# Mutating an antibody against a DUF1255 family protein

The target was a small DUF1255 family protein from Bacteroidota, and its sequence may represent one domain of the full protein. The binding site lay mostly on its β-strands and partly on nearby loops, mixing charged side chains with aromatic and other nonpolar ones.

Target sequence: MFKLRRYHGDRVQSLTYEQNGEAASVGIMSPGEYEFGAMEKETTTVCSGEIAVKVGNETEWKTYKKGETFVVPSHTNFKMKVTGMSTYFCKYGE

The binder was an antibody Fv, made of a heavy and a light variable domain.

Starting design: VH: QVQLVQSGAEVKKPGASVKVSCKASGYTPTNYIDNWVRQAPGQGLEWMGEIRVLDESIYYDEKFQGRVTMTRDTSISTAYMELSRLRSDDTAVYYCARGELSSGSSGQYWGQGTTVTVSS VL: DIQMTQSPSFLSASVGDRVTITCRASQSRGSRLAWYQQKPEKAPKRLIYKASTLASGVPSRFSGSGSGTEFTLTISSLQPEDFATYYCQQVTRLGTTFGQGTKLEIK

Every structure and binding effect described here was predicted by computation, not measured. Residues are numbered sequentially along each chain, without an antibody numbering scheme. Binder residues are labelled heavy or light, and all others belong to the target.

In the starting model, the antibody's CDR-H2 loop lay against target K3, R5, Y7, H8 and F36, while CDR-H3 met G37, M39 and H75. The light chain reached target residues including T16, E18, E40 and Y92. Each mutant was made from and compared with the parent sequence, meaning the best design up to that point.

## 1. Heavy S57A

Heavy S57, in CDR-H2, hydrogen-bonded to target R5 and rested against Y7. Replacing it with alanine was predicted to weaken binding, so the parent sequence stayed unchanged.

Alanine still touched Y7 but had no hydroxyl to offer R5. The missing hydrogen bond was the likeliest cost.

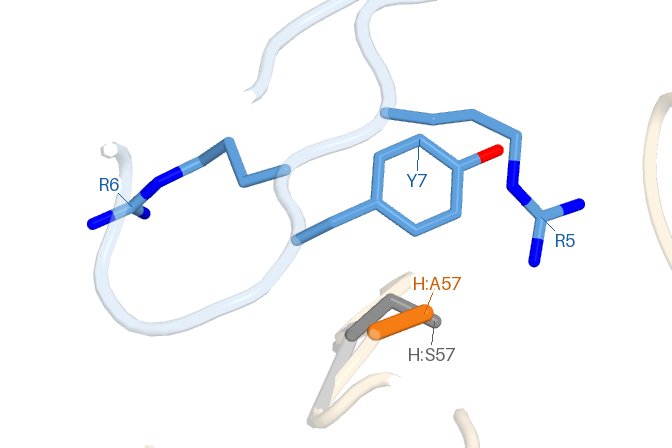
Heavy S57A, with the old side chain in gray, the new one in orange, and target R5, R6 and Y7 in blue. In every panel, a dashed line is a polar contact in that particular model; the discussion ignores those that don't recur across predictions.

## 2. Heavy N31F

This mutation put phenylalanine in place of heavy N31, a CDR-H1 residue that only grazed target N77. Predicted affinity decreased, and the asparagine was retained.

The ring lay against target G37, M39, H75 and T76. However, heavy L101 lost its contact with G37, the backbone of heavy S102 lost its hydrogen bond to H75, and heavy Y59 came away from R5. The ring probably competed for surface that CDR-H3 already used.

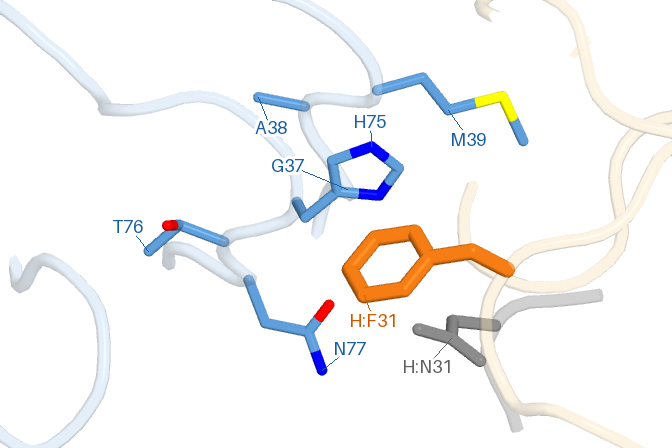
Heavy N31F beside target G37, M39, H75, T76 and N77.

## 3. Light R93Y

Light R93, in CDR-L3, touched target T16 and Y92, hydrogen-bonded to the latter and formed a salt bridge with E42. Its backbone bonded to target R5, whose positive charge lay close to its own. With tyrosine here, the modelled interaction got stronger, and the mutant became the parent sequence.

The tyrosine settled against target A23, M39, E40 and Y92 and hydrogen-bonded to E40, while its backbone bonded to both R5 and E18. The ring's fit and the relief of charge repulsion apparently outweighed losing the salt bridge and a contact between light K50 and target H75.

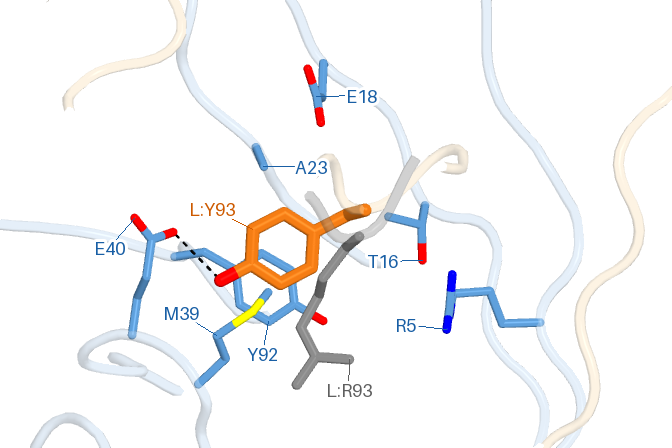
Light R93Y among target R5, T16, E18, A23, M39, E40 and Y92.

## 4. Light G30R

Light G30, in CDR-L1, had no lasting contact with the target. The predicted effect of arginine was positive, and the mutation joined light R93Y in the parent sequence.

The new side chain lay against target G21 and hydrogen-bonded to its backbone. Nearby, light Q27 bonded to the backbone of target N20, light S28 paired backbone to backbone with G21, and light D1 touched target M1. Arginine's long reach may have helped draw CDR-L1 onto this target loop, and replacing a flexible glycine may also have steadied it.

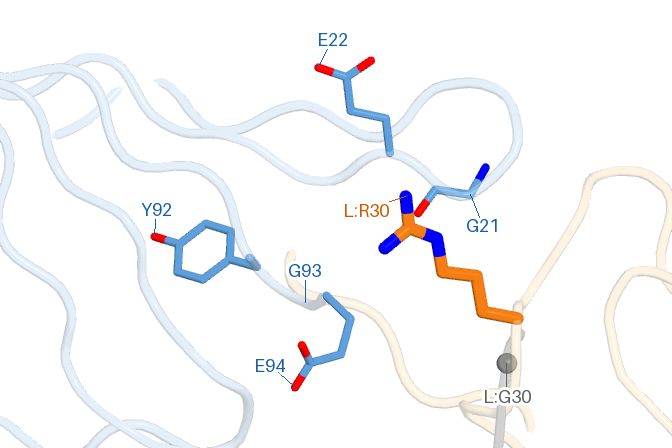
Light G30R with target G21, E22, Y92, G93 and E94.

## 5. Heavy D55E

Heavy D55, in CDR-H2, sat against target Y7 and F36 and shared a backbone hydrogen bond with H8. Glutamate kept the charge and added a methylene group. Predicted affinity increased, and the mutation was carried forward.

The glutamate preserved those contacts and reached the backbone of target G37 with a hydrogen bond, while its own backbone bonded further to H8. Heavy E56 also paired with the H8 backbone, and heavy S57 gained bonds, absent in the immediate parent sequence, to R5 and the backbone of R6. The extra length probably let this whole stretch of CDR-H2 sit better.

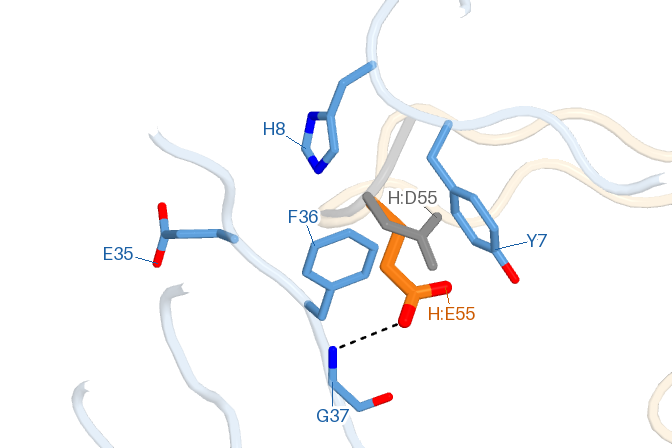
Heavy D55E near target Y7, H8, E35, F36 and G37.

## 6. Heavy S57T

Heavy S57 now bonded to target R5 and the backbone of R6, as well as touching Y7. Threonine, which adds a methyl group beside the hydroxyl, was predicted to weaken binding and was not adopted.

Of the serine's contacts, only the R6 bond survived. Heavy E50 lost a salt bridge with R5, and backbone bonding from heavy E55 and E56 to target H8 was reduced. New backbone bonds from heavy L101 to target H75 and from light L94 to target K3 did not appear to compensate. As with alanine, the R5 hydrogen bond disappeared, suggesting that the position needed a hydroxyl on a small, unbranched side chain.

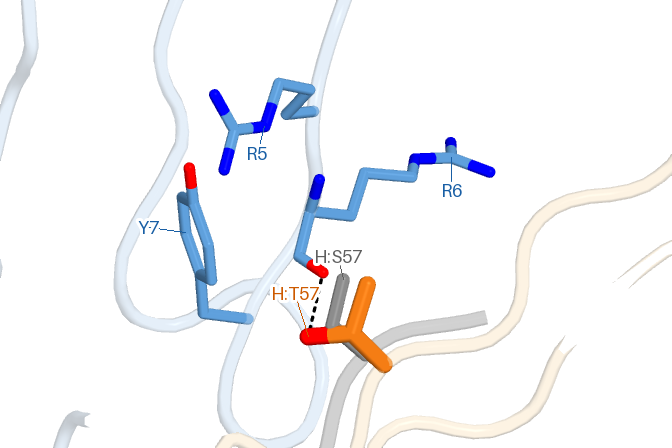
Heavy S57T against target R5, R6 and Y7.

## 7. Light R29I

Light R29, in CDR-L1, formed a salt bridge with target E18. Changing it to isoleucine left predicted affinity about the same, and the parent sequence stood.

Isoleucine made no consistent target contact, but light R32 took up a salt bridge with E18, alongside some contact changes in CDR-L3. The neighbouring arginine may have covered for the lost one.

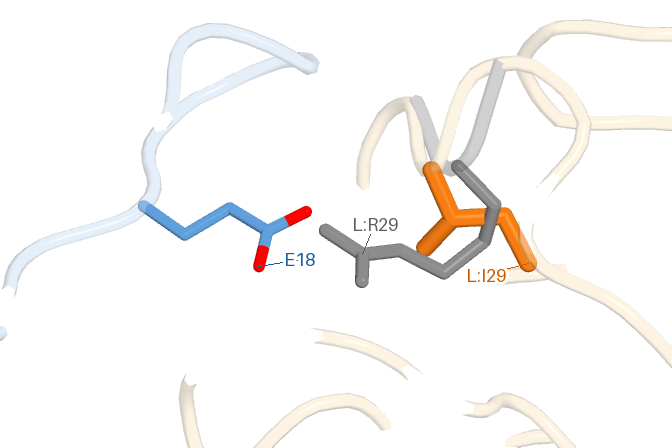
Light R29I and target E18.

## 8. Light L94Y

Tyrosine replaced light L94, a CDR-L3 residue lying across target K3, T16, Y17 and E18. The predicted effect was roughly neutral, so leucine stayed.

The ring covered the same patch except for Y17, and its hydroxyl found no hydrogen-bond partner on the target. This strand surface seemed to accept either bulky side chain.

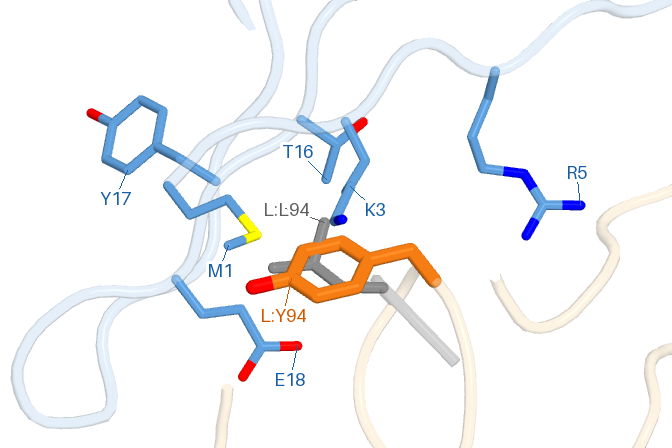
Light L94Y with target residues including K3, T16, Y17 and E18.

## 9. Heavy E56H

Heavy E56, in CDR-H2, leaned on target H8, and their backbones were hydrogen-bonded. With histidine, the modelled interaction was about as strong as before, and the mutation was not kept.

Histidine reproduced these contacts, although heavy E55 lost a backbone bond to H8 and heavy S102 left target H75. Because the hydrogen bond at heavy position 56 came from the main chain, side-chain identity probably mattered little.

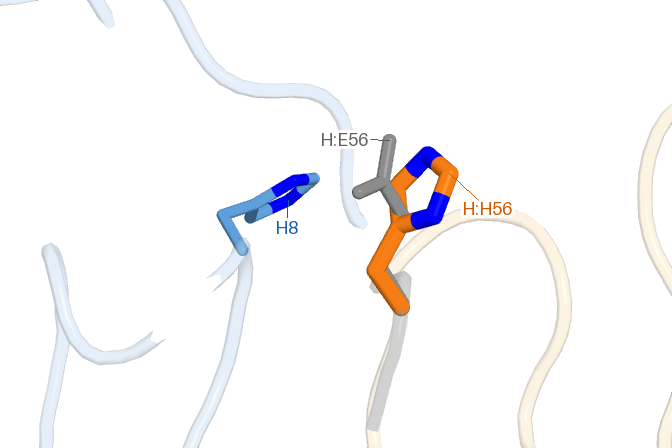
Heavy E56H next to target H8.

## 10. Light Y93H

In the parent sequence, light Y93 touched target A23, M39, E40 and Y92, bonding to E40 through its hydroxyl and to E18 through its backbone. Predicted affinity hardly changed with histidine, and tyrosine remained.

The smaller ring kept the hydrogen bonds and the contacts with target A23 and Y92, but no longer packed against M39 or E40. Heavy S102 also lost touch with target H75, as did light L94 with E18. A polar ring able to bond to E40 appeared sufficient.

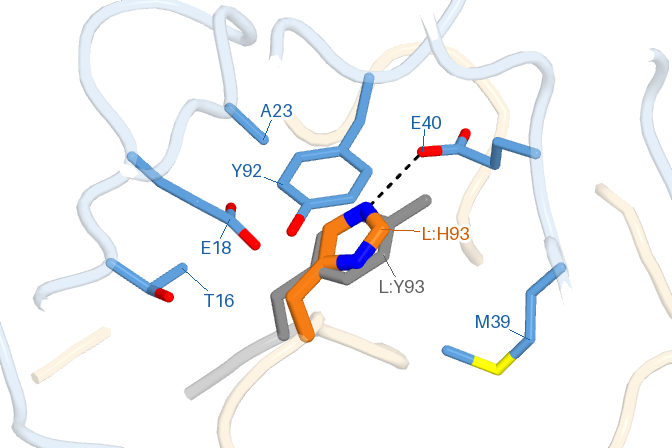
Light Y93H among target T16, E18, A23, M39, E40 and Y92.

## 11. Heavy E55Y

Heavy E55 contacted target Y7 and F36 and hydrogen-bonded with H8 and the G37 backbone. The predicted effect of tyrosine was negative, so glutamate was retained.

Tyrosine kept all these interactions and added packing against G37, while heavy N31 settled against target N77. Its own contacts therefore did not explain the result. One clue was that heavy S57 lost its bond to target R5, which had also been missing just before heavy D55E. Glutamate may have positioned the loop better than either aspartate or tyrosine.

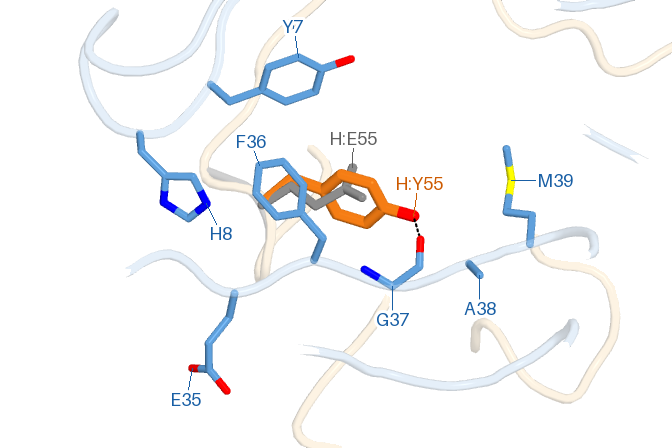
Heavy E55Y with target Y7, H8 and the stretch from E35 to M39.

## 12. Light T92Y

Light T92, in CDR-L3, touched target E18 and hydrogen-bonded to it. Tyrosine was predicted to leave binding much as it was, and the parent sequence did not change.

The ring stayed against E18 without the hydrogen bond, while light R32 gained a salt bridge to that glutamate. One polar interaction plausibly offset the other.

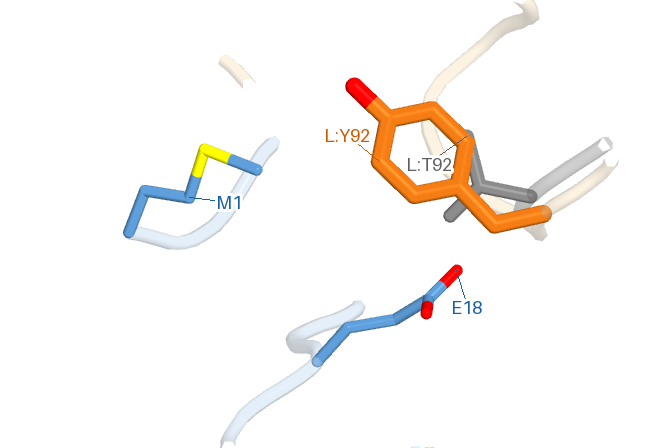
Light T92Y near target M1 and E18.

## 13. Heavy S102G

Heavy S102, in CDR-H3, rested against target H75, and mutation to glycine removed its side chain. Predicted affinity held about level, so serine was kept.

Glycine only brushed H75, which suggested that the serine's contact had contributed little.

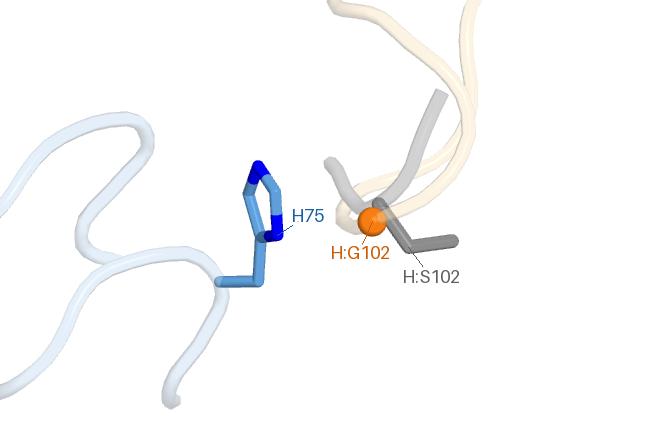
Heavy S102G beside target H75.

## 14. Heavy I33Y

Heavy I33, in CDR-H1, made only marginal contact with target M39. Tyrosine had no appreciable predicted effect and was not carried forward.

The larger ring did pack against M39. Heavy L101, heavy S105 and light Y93 already touched that methionine, so further coverage may have had little to add.

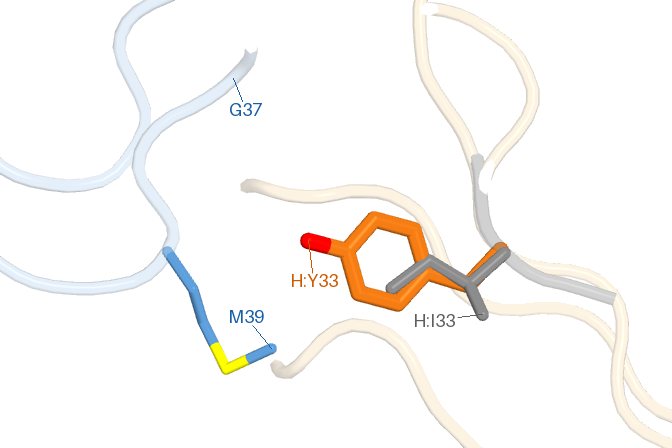
Heavy I33Y with target G37 and M39.

## 15. Light Y93L

Leucine replaced light Y93, whose ring lay among target A23, M39, E40 and Y92 and bonded to E40. The modelled interaction got weaker, and tyrosine stayed.

Leucine packed only against target T16 and Y92, and its backbone bonded to R5 instead of E18, much as the original arginine's had. Heavy L101 lost contact with target A38, and light R32 and light K50 lost their hydrogen bonds to G21 and H75, respectively. Tyrosine and histidine both reached A23 and bonded to E40, whereas leucine and arginine did neither, which probably explained the preference for a polar ring.

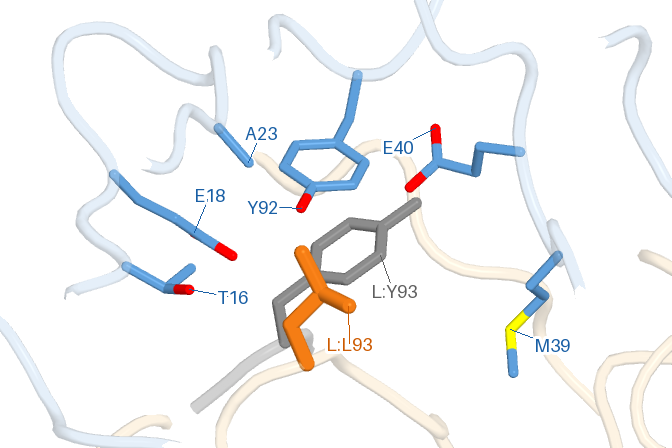
Light Y93L surrounded by target T16, E18, A23, M39, E40 and Y92.

## 16. Light R32Y

Light R32, in CDR-L1, formed a salt bridge with target E40 and a hydrogen bond to the G21 backbone. With tyrosine in its place, predicted affinity decreased sharply, and the parent sequence was retained.

Tyrosine lay against target M39 and E40 and bonded to the M39 backbone, while light R30 took over the salt bridge with E40. Across the interface, heavy E50 lost its salt bridge with target R5, and heavy S57 lost its bonds to R5 and R6. The arginine had linked separate target loops, and substituting a neutral ring may have shifted the whole Fv.

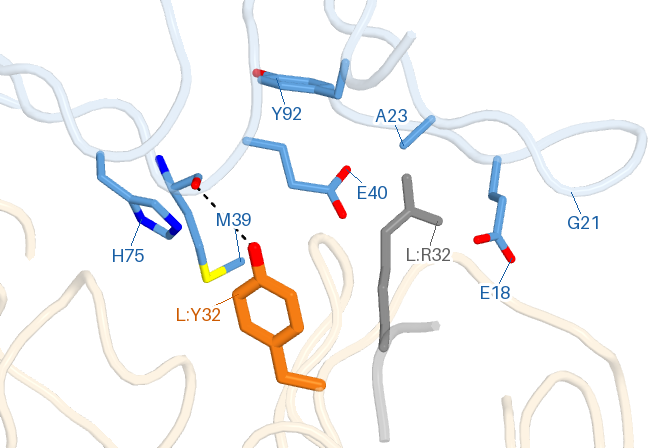
Light R32Y with target residues including E18, G21, M39 and E40.

## The best design and what the target favored

The best design carried light G30R/R93Y and heavy D55E. Its predicted binding was far stronger than that of the starting design.

Final design: VH: QVQLVQSGAEVKKPGASVKVSCKASGYTPTNYIDNWVRQAPGQGLEWMGEIRVLEESIYYDEKFQGRVTMTRDTSISTAYMELSRLRSDDTAVYYCARGELSSGSSGQYWGQGTTVTVSS VL: DIQMTQSPSFLSASVGDRVTITCRASQSRRSRLAWYQQKPEKAPKRLIYKASTLASGVPSRFSGSGSGTEFTLTISSLQPEDFATYYCQQVTYLGTTFGQGTKLEIK

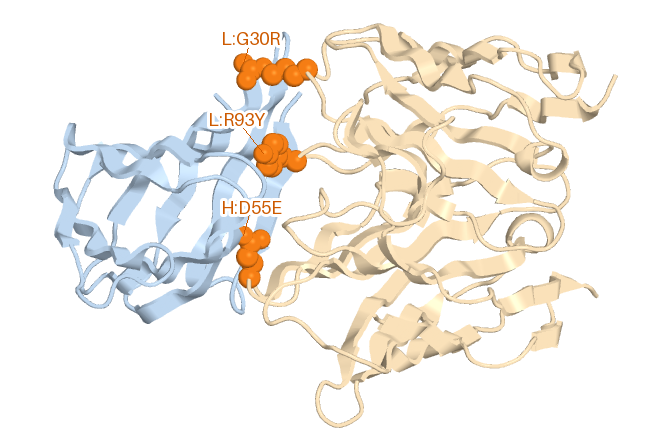
The final complex, with the target in pale blue, the binder in pale orange, and the side chains of light G30R/R93Y and heavy D55E as orange spheres.

On the light chain, the predictions favored positive charges and hydrogen-bond donors facing target E18, E22, E40 and the G21 backbone. Arginine suited light position 32, and also light position 30, where it formed a salt bridge with E22 in the final model. Light position 93 called for tyrosine or histidine, able to pack against target A23 and Y92 while bonding to E40.

On the heavy chain, the predictions favored a CDR-H2 loop closely hydrogen-bonded to target R5 through H8, with glutamate at heavy position 55 and serine at heavy position 57. Heavy E50 and E62 paired with target R5 and K3, and heavy L54 and L101 supplied nonpolar packing, though none of these was mutated. Light positions 29, 92 and 94 and heavy positions 33, 56 and 102 each tolerated the one replacement tried.

The predictions argued most strongly against tyrosine at light position 32. They also disfavored arginine or leucine at light 93, alanine or threonine at heavy 57, phenylalanine at heavy 31 and tyrosine at heavy 55. Added bulk was best avoided wherever it gained local contact at the expense of interactions elsewhere, especially those with target R5.